The starting design is an antibody Fv modelled against small ribosomal subunit protein uS19 from Dehalococcoides mccartyi. It lies across a loop near the target's N terminus and the helix that follows.

The target sequence: MSRSVKKGPALCPKLMKKVEVASATNQKSIIKTWARWSTITPLMVGLNVGVHDGRRHVPIYITENMVGHKLGEFTTTRNFRGHAKAEKVSQVK

The starting design: VH: EVQLEQSGAELMKPGASVKISCKATGYNFPFYFIEWIKQRPGHSLEWIGEIFAGDGRTYYNEKVKGKVTFTADASSNTAYMQLSSLTSEDSAVYYCARLFGRRSYWGQGTTLTVSS VL: DIELTQSPATLSVTPGDSVSLSCRASQSIDIFLHWYQQKSHESPRLLIKYINILLSGIPSRFSGSGSGTDFTLSINSVETEDFGVYFCQQSKDYPYTFGGGTKLDIK

Modelled complex:
């Protein structure tokens, strides 16, 4: 964790493995993760990621303009200010 | 274009150590794993392990525990593999590869010869 | 460790033949089976990920199939550039492992 702050972006390796599978197989189902600290990478664009906020996995559809940000930036509860940053929150029934 | 360029061939004595480099260009190096793969003459491919370039986290084949160390330097976009206590069993071609993602890229291979 | 057994060890064919190469895992590896090609004096090349996902730039004559423990790489109408060694590899569990290879030779 602390090493990535000094040398490169913070990324969760286990999440990246899930992302690889989902991207390669065109998985439509949500990828669940607890890694709020993980940086959004280009490979994640177009995937649905459920990021745990302490209570539930909040579904987030990843768009190009989110790359470089942390997943946790898009999971704050009550974060609807007209046009919240985490727009395209998908509610999978 | 994406490239992985490895350091040149090495001729070493038993008991020595060697460090093989793998310089990446053309992509966001910290966002991907680098795989290290060994191939002895006439043998199949053997997975040595991988390093996540972003945070330096490593995963090793248990068979190489204590022999191999991976590092990555995000400032130079270079991954390294150090082999210690060399024996003739370490004579092989070593590849670095980026297999994670929608395409794969391979270094040209580094031939290591360990002889007395 | 998960063992992968490839058969046959060598397959001799004439260009234009269609072939199937077998890979069998010692336990279920779900979809985590990948296929590589290595031509003489070259680095390996990844052909197929996750049983049947063809990578960019790989000819459509290559295809993969199977499930669980039994997997097949198929080449429809072998071309002269296809001769070489083919490896399967699993990424279900660490350590990742490769099969012993199938050499595709000209008859």

Numbering runs sequentially along each chain, not by an antibody scheme. Binder residues are labelled heavy-chain or light-chain, and all others are the target's.

At one end, heavy-chain Phe31 lies against the target's Pro9, Thr41 and Pro42. In the middle, heavy-chain Phe100 meets Met16, Glu20 and Leu43. Farther along the helix, light-chain Tyr50 covers Glu20, Val21 and Ala24, and light-chain Lys49 forms a salt bridge with Glu20.

Each variant is compared with its parent, the best design so far. Every structure and outcome here is a computed prediction about the interface, not a measurement.

We begin with heavy-chain D55F, in CDR-H2, and computed binding stays about level. The aspartate only brushes Arg3 and Leu11, whereas the phenylalanine rests on Pro13. Contacts elsewhere are both gained and lost, perhaps cancelling out, and we keep the starting design.

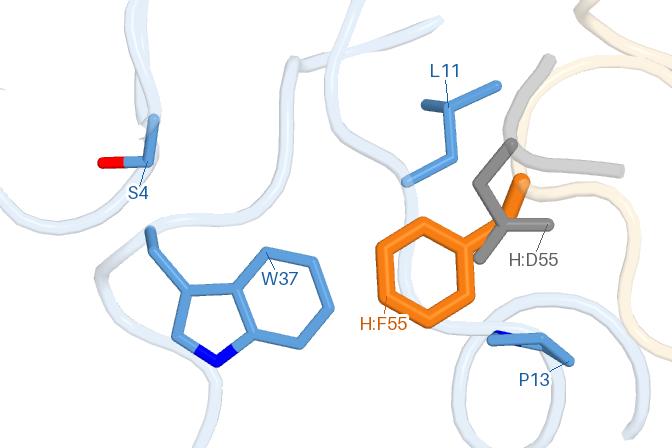
Heavy-chain D55F near Leu11, Pro13 and Trp37, with the old side chain gray, the new one orange and target residues blue. The close-ups each come from a single predicted structure, whose polar contacts are dashed; some don't hold up in repeat predictions, and the text doesn't count them.

With heavy-chain G101R, in CDR-H3, computed binding goes down sharply. The glycine's backbone hydrogen-bonds to Glu20, while the arginine variant cannot be placed reliably. A positive charge near glutamate sounds attractive, but there may be no room for it.

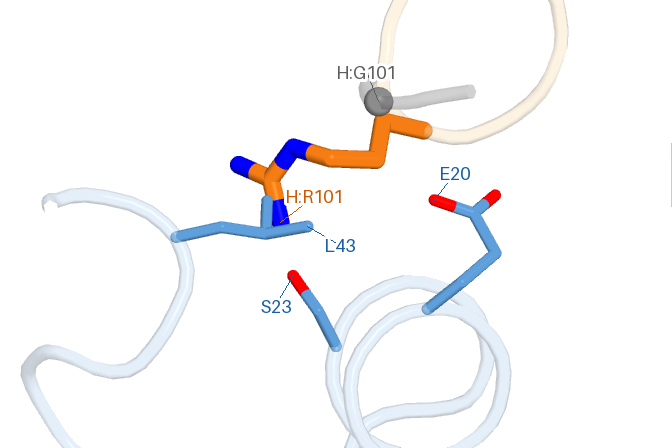
Heavy-chain G101R, laid onto the parent's pose, near Glu20, Ser23 and Leu43.

Now take light-chain F32Y, in CDR-L1: the modelled interface improves. The ring gains a hydroxyl and eases away from Val21, and heavy-chain Gly101 loses its bond to Glu20, so the contacts do not explain the gain. This becomes the parent.

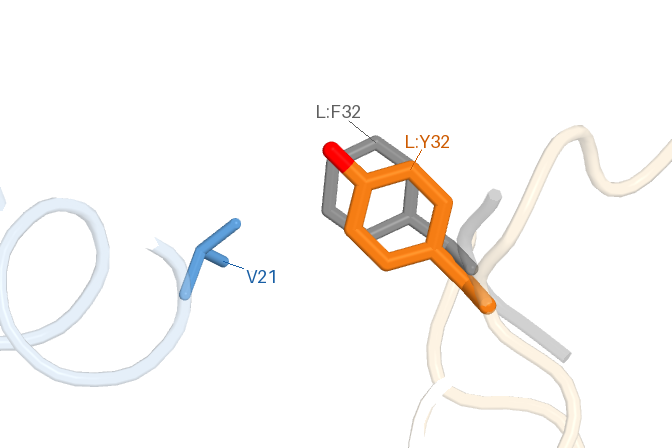
Light-chain F32Y beside Val21.

Heavy-chain F100V, in CDR-H3, sends computed binding down. Valine touches Glu20 and Leu43, just as phenylalanine does in this parent, but its short, branched side chain probably fills the space less well.

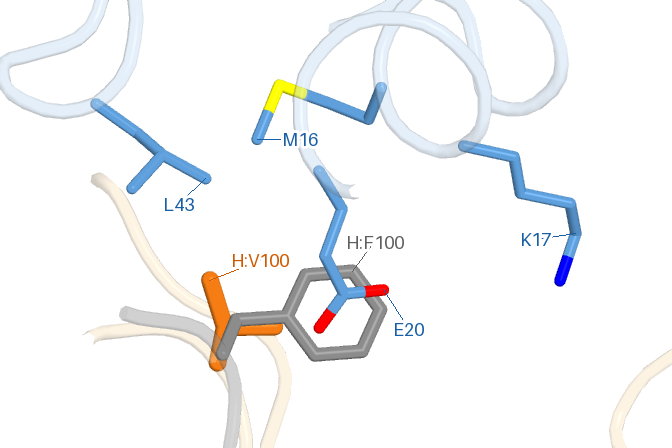
Heavy-chain F100V among Met16, Glu20 and Leu43.

Pair heavy-chain F33L with heavy-chain D55T, and the modelled interface deteriorates badly. In the parent, the CDR-H1 phenylalanine lies against Met16 and the aspartate against Lys6. The variant has no dependable pose, and we cannot separate the two effects.

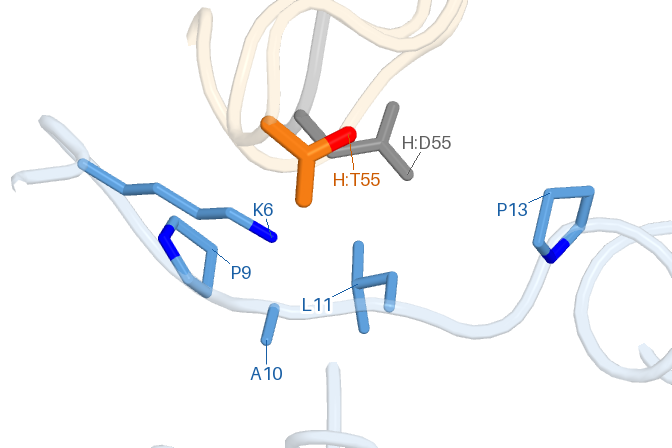
Heavy-chain D55T near Lys6, Pro9 and Leu11.

Next come heavy-chain F31I and F52D together, and computed binding falls steeply. The first ring, in CDR-H1, spans Pro9, Thr39, Thr41, Pro42 and Val67; the second, in CDR-H2, touches Leu11. Without these broad nonpolar surfaces, the binder's placement is uncertain.

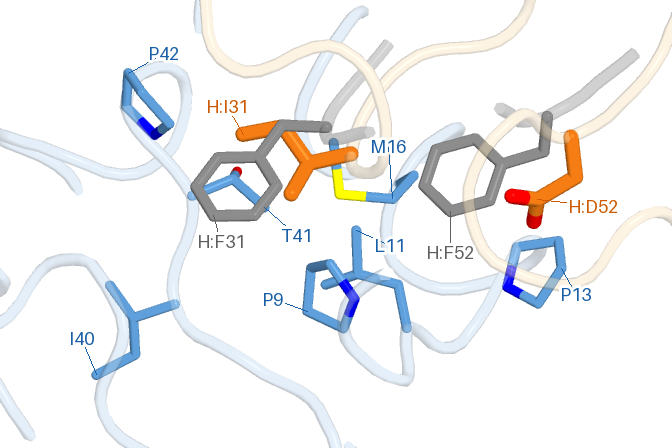
Heavy-chain F31I and F52D, laid onto the parent's pose, near Pro9, Leu11 and Pro42.

Combining heavy-chain F31I with light-chain K49L also takes computed binding far down. The same ring goes, along with the framework lysine's salt bridge to Glu20, which leucine cannot make. Either loss could account for the poorly defined complex.

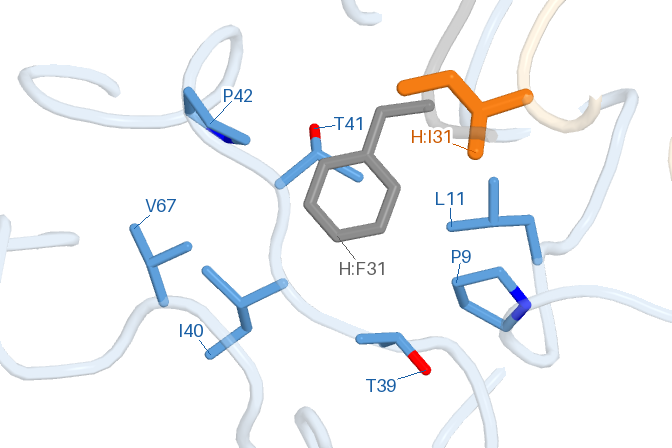
Heavy-chain F31I among Pro9, Thr41, Pro42 and Val67.

In CDR-L3, light-chain Y94R makes the modelled interface much worse. The tyrosine only grazes Lys17, so lost contact explains little. Repulsion between arginine and that lysine is plausible, but we have no trustworthy pose to check.

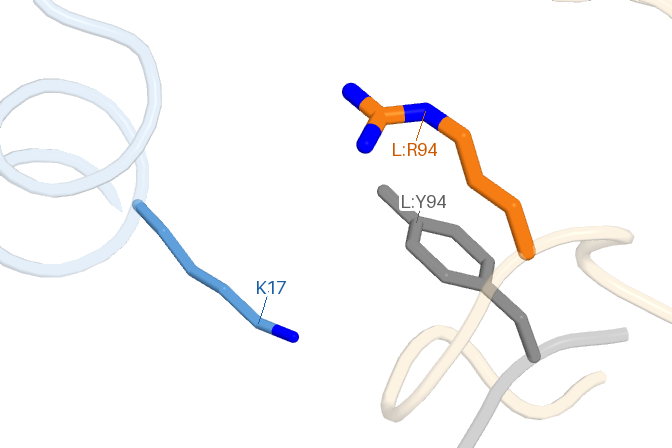
Light-chain Y94R beside Lys17.

What about light-chain Y50S, in CDR-L2? Computed binding drops a long way. The tyrosine lies along Glu20, Val21 and Ala24, a stretch of helix that serine is presumably too small to cover, and the prediction no longer settles on a position.

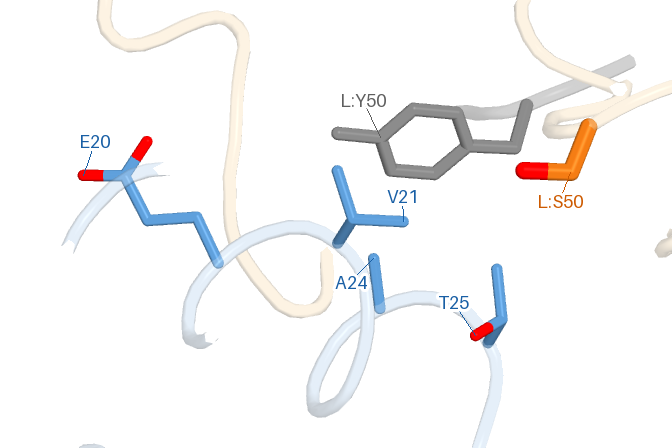
Light-chain Y50S facing Glu20, Val21 and Ala24.

With heavy-chain G54I and G101W, the modelled interface deteriorates severely. The first glycine, in CDR-H2, makes a backbone-to-backbone hydrogen bond with Gly8, and the second skims Glu20 and Leu43. Bulky side chains could obstruct either close approach, though the new geometry is unresolved.

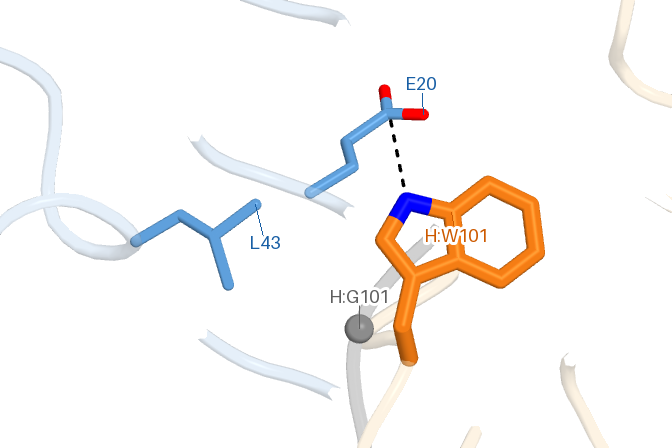
Heavy-chain G101W near Glu20 and Leu43.

Heavy-chain F31I with light-chain Y32P lowers computed binding greatly. The ring over Pro9 and Pro42 is removed, and a slight contact with Val21 is traded for a proline that may distort CDR-L1. No reliable arrangement emerges.

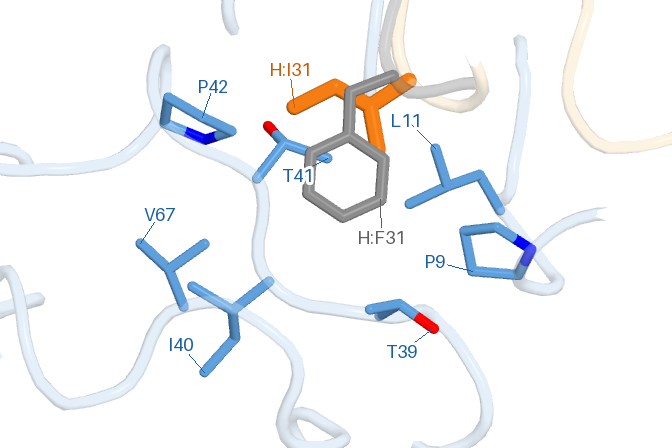
Heavy-chain F31I, laid onto the parent's pose, near Pro9, Thr41 and Pro42.

Now heavy-chain F52D comes alone, and computed binding goes up. Aspartate keeps the contact with Leu11 and adds a hydrogen bond to its backbone. Elsewhere, heavy-chain Phe33 reaches Pro13, heavy-chain Gly101 regains its bond to Glu20, and heavy-chain Arg102 bonds to Ser23, although light-chain Tyr50 leaves Ala24. We carry this replacement forward. Notice that adding heavy-chain F31I to it gives the steep fall we saw earlier, which suggests that heavy-chain Phe31 matters.

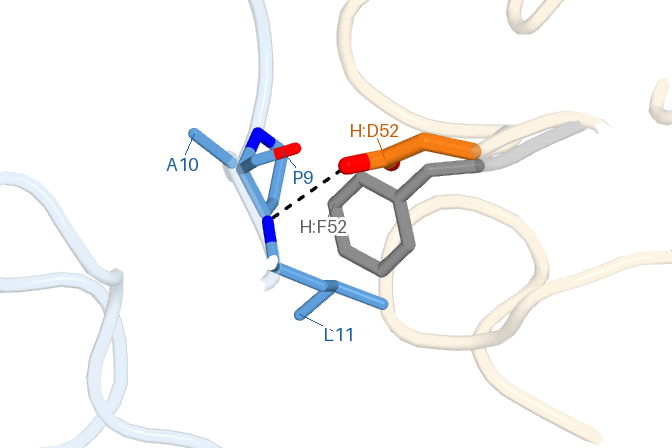
Heavy-chain F52D near Pro9, Ala10 and Leu11, with the old binder laid onto the new pose.

Heavy-chain F33M and F100H leave computed binding essentially unchanged. Methionine keeps Leu11 but gives up Pro13, while histidine keeps Met16 and Glu20 and adds a hydrogen bond to the latter. That may be offset as light-chain Lys49 loses packing against Glu20 and light-chain Tyr96 loses a hydrogen bond to Lys17. The parent stays.

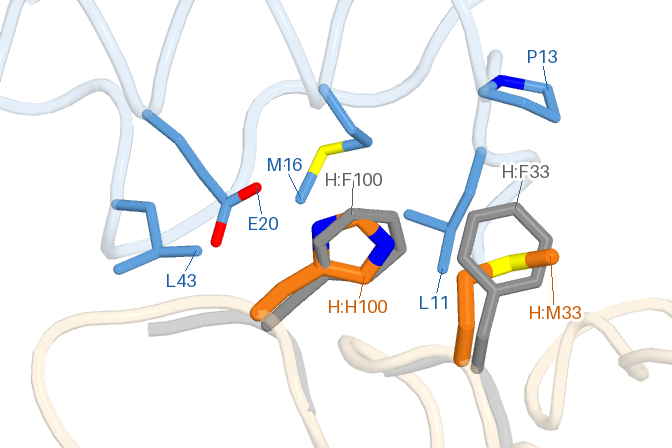
Heavy-chain F33M and F100H near Leu11, Pro13, Met16 and Glu20.

Under heavy-chain R57W, in CDR-H2, the modelled interface deteriorates markedly. Arginine lies against Trp37, whereas tryptophan turns to Arg3 and Pro13. Heavy-chain Asp52 and Asp55 gain salt bridges to Arg3, but heavy-chain Tyr59 loses Pro13 and light-chain Tyr96 loses its bond to Lys17. The new contacts apparently do not repay what they displace.

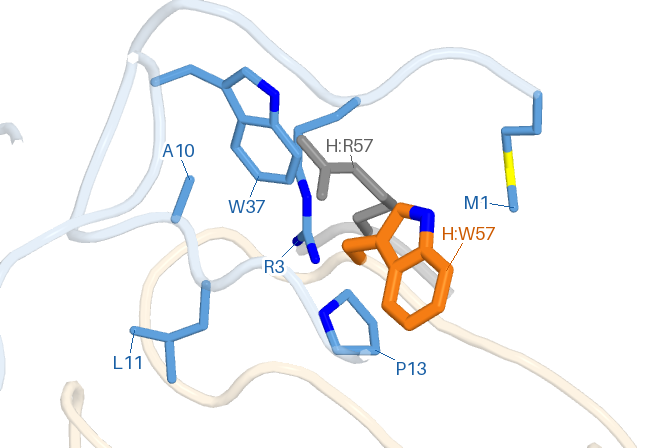
Heavy-chain R57W among Arg3, Pro13 and Trp37.

Put heavy-chain D52G together with light-chain Y50F, and the modelled interface improves. Glycine gives up the bond to Leu11 and hardly reaches that residue. Phenylalanine loses tyrosine's hydrogen bond to Glu20 but covers Ala24 as well as Glu20 and Val21. Light-chain Tyr32 settles against Val21, and Lys17 exchanges its bond to light-chain Tyr96 for one to the backbone of light-chain Lys92. Both replacements go forward, though this variant alone cannot divide the credit.

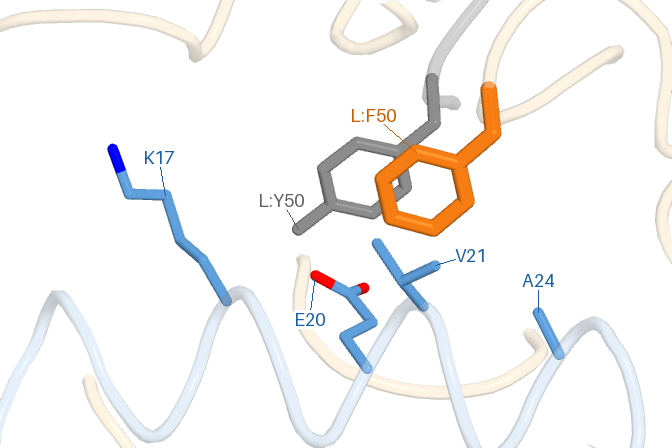
Light-chain Y50F facing Lys17, Glu20, Val21 and Ala24.

Heavy-chain G52D reverses one of them, and computed binding goes down sharply. Aspartate recovers its packing and hydrogen bond with Leu11, so contacts alone do not explain the drop. Glycine clearly matters in this parent. Since aspartate beats phenylalanine and glycine beats aspartate, small size may count for more here than the hydrogen bond.

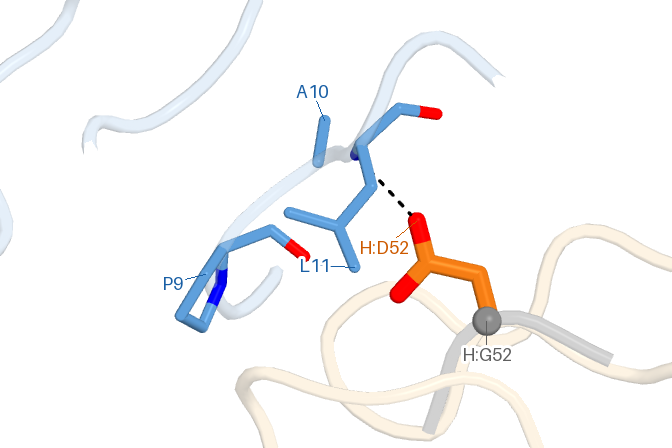
Heavy-chain G52D beside Pro9, Ala10 and Leu11.

Heavy-chain F31S and D55S bring a large fall in computed binding. In the parent, the ring covers Pro9, Thr41, Pro42, Val67 and Gly68, while the aspartate residue touches Ala10 and bonds to the backbones of Pro9 and Leu11. Serines probably cannot sustain all that, and the variant's position is left in doubt.

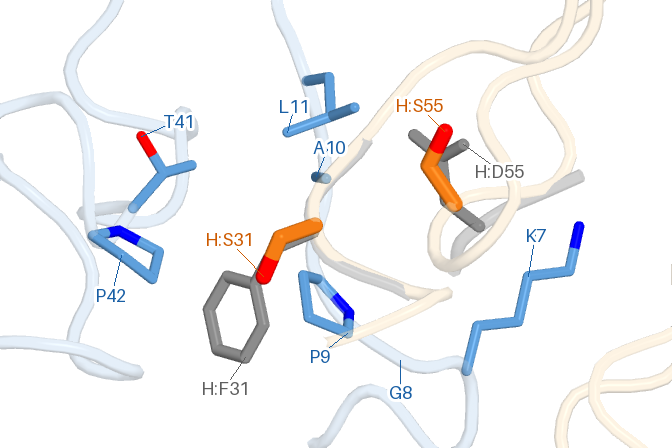
Heavy-chain F31S and D55S, laid onto the parent's pose, near Pro9, Ala10 and Pro42.

With heavy-chain F100L, computed binding goes up. Phenylalanine touches Met16, Lys17 and Glu20; leucine keeps Met16 and Glu20 and trades Lys17 for Leu43. Longer than valine and more pliable than a ring, it may fit this partly nonpolar patch better, although the valine variant has a different parent. We keep the leucine.

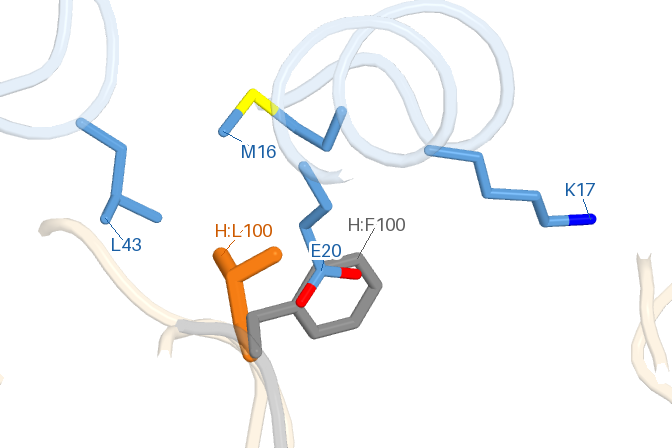
Heavy-chain F100L among Met16, Lys17, Glu20 and Leu43.

That gives us the best design overall, with computed binding far above the start and a confidently predicted interface. It carries heavy-chain F52G and F100L with light-chain F32Y and Y50F.

The final design: VH: EVQLEQSGAELMKPGASVKISCKATGYNFPFYFIEWIKQRPGHSLEWIGEIGAGDGRTYYNEKVKGKVTFTADASSNTAYMQLSSLTSEDSAVYYCARLLGRRSYWGQGTTLTVSS VL: DIELTQSPATLSVTPGDSVSLSCRASQSIDIYLHWYQQKSHESPRLLIKFINILLSGIPSRFSGSGSGTDFTLSINSVETEDFGVYFCQQSKDYPYTFGGGTKLDIK

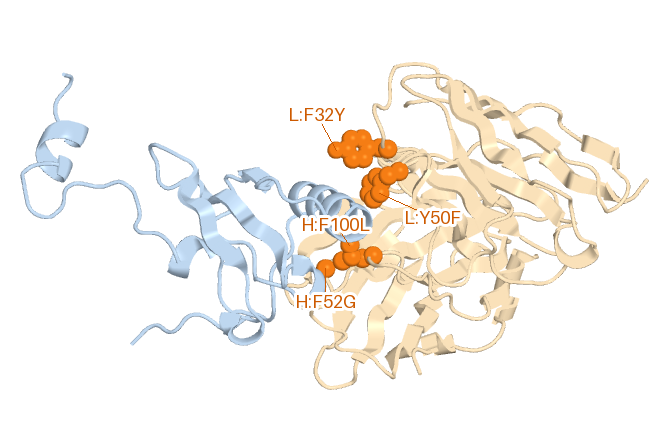
The whole final complex, with the target pale blue, the binder pale orange and side chains that differ from the start as orange spheres.

So what does this target want? Around its N-terminal loop, the predictions favor a broad aromatic ring, heavy-chain Phe31, over Pro9, Pro42 and Val67. They favor keeping heavy-chain Phe33 against Leu11, Pro13 and Met16, heavy-chain Arg57 against Trp37, and heavy-chain Tyr59 against Pro13. CDR-H2 does best with glycine at heavy-chain position 52, while heavy-chain Gly54 and Asp55 pair with the target's backbone.

Along the helix, the predictions favor a medium-sized nonpolar side chain, heavy-chain Leu100, at Met16 and Leu43, and an aromatic ring at light-chain position 50. Glu20 is met by the backbone of heavy-chain Gly101 and the positive charge of light-chain Lys49. Near Lys17, tyrosine is preferred at light-chain positions 32 and 94.

They argue against shrinking the rings at heavy-chain position 31 or light-chain position 50, adding bulk at heavy-chain Gly101, and introducing heavy-chain Trp57 or light-chain Arg94. The case for heavy-chain Phe33 and Gly54 and light-chain Lys49 is less direct, because they are only replaced in pairs. Throughout, an extra hydrogen bond or salt bridge is no guarantee of higher computed binding, and how well the side chain fits appears to matter more.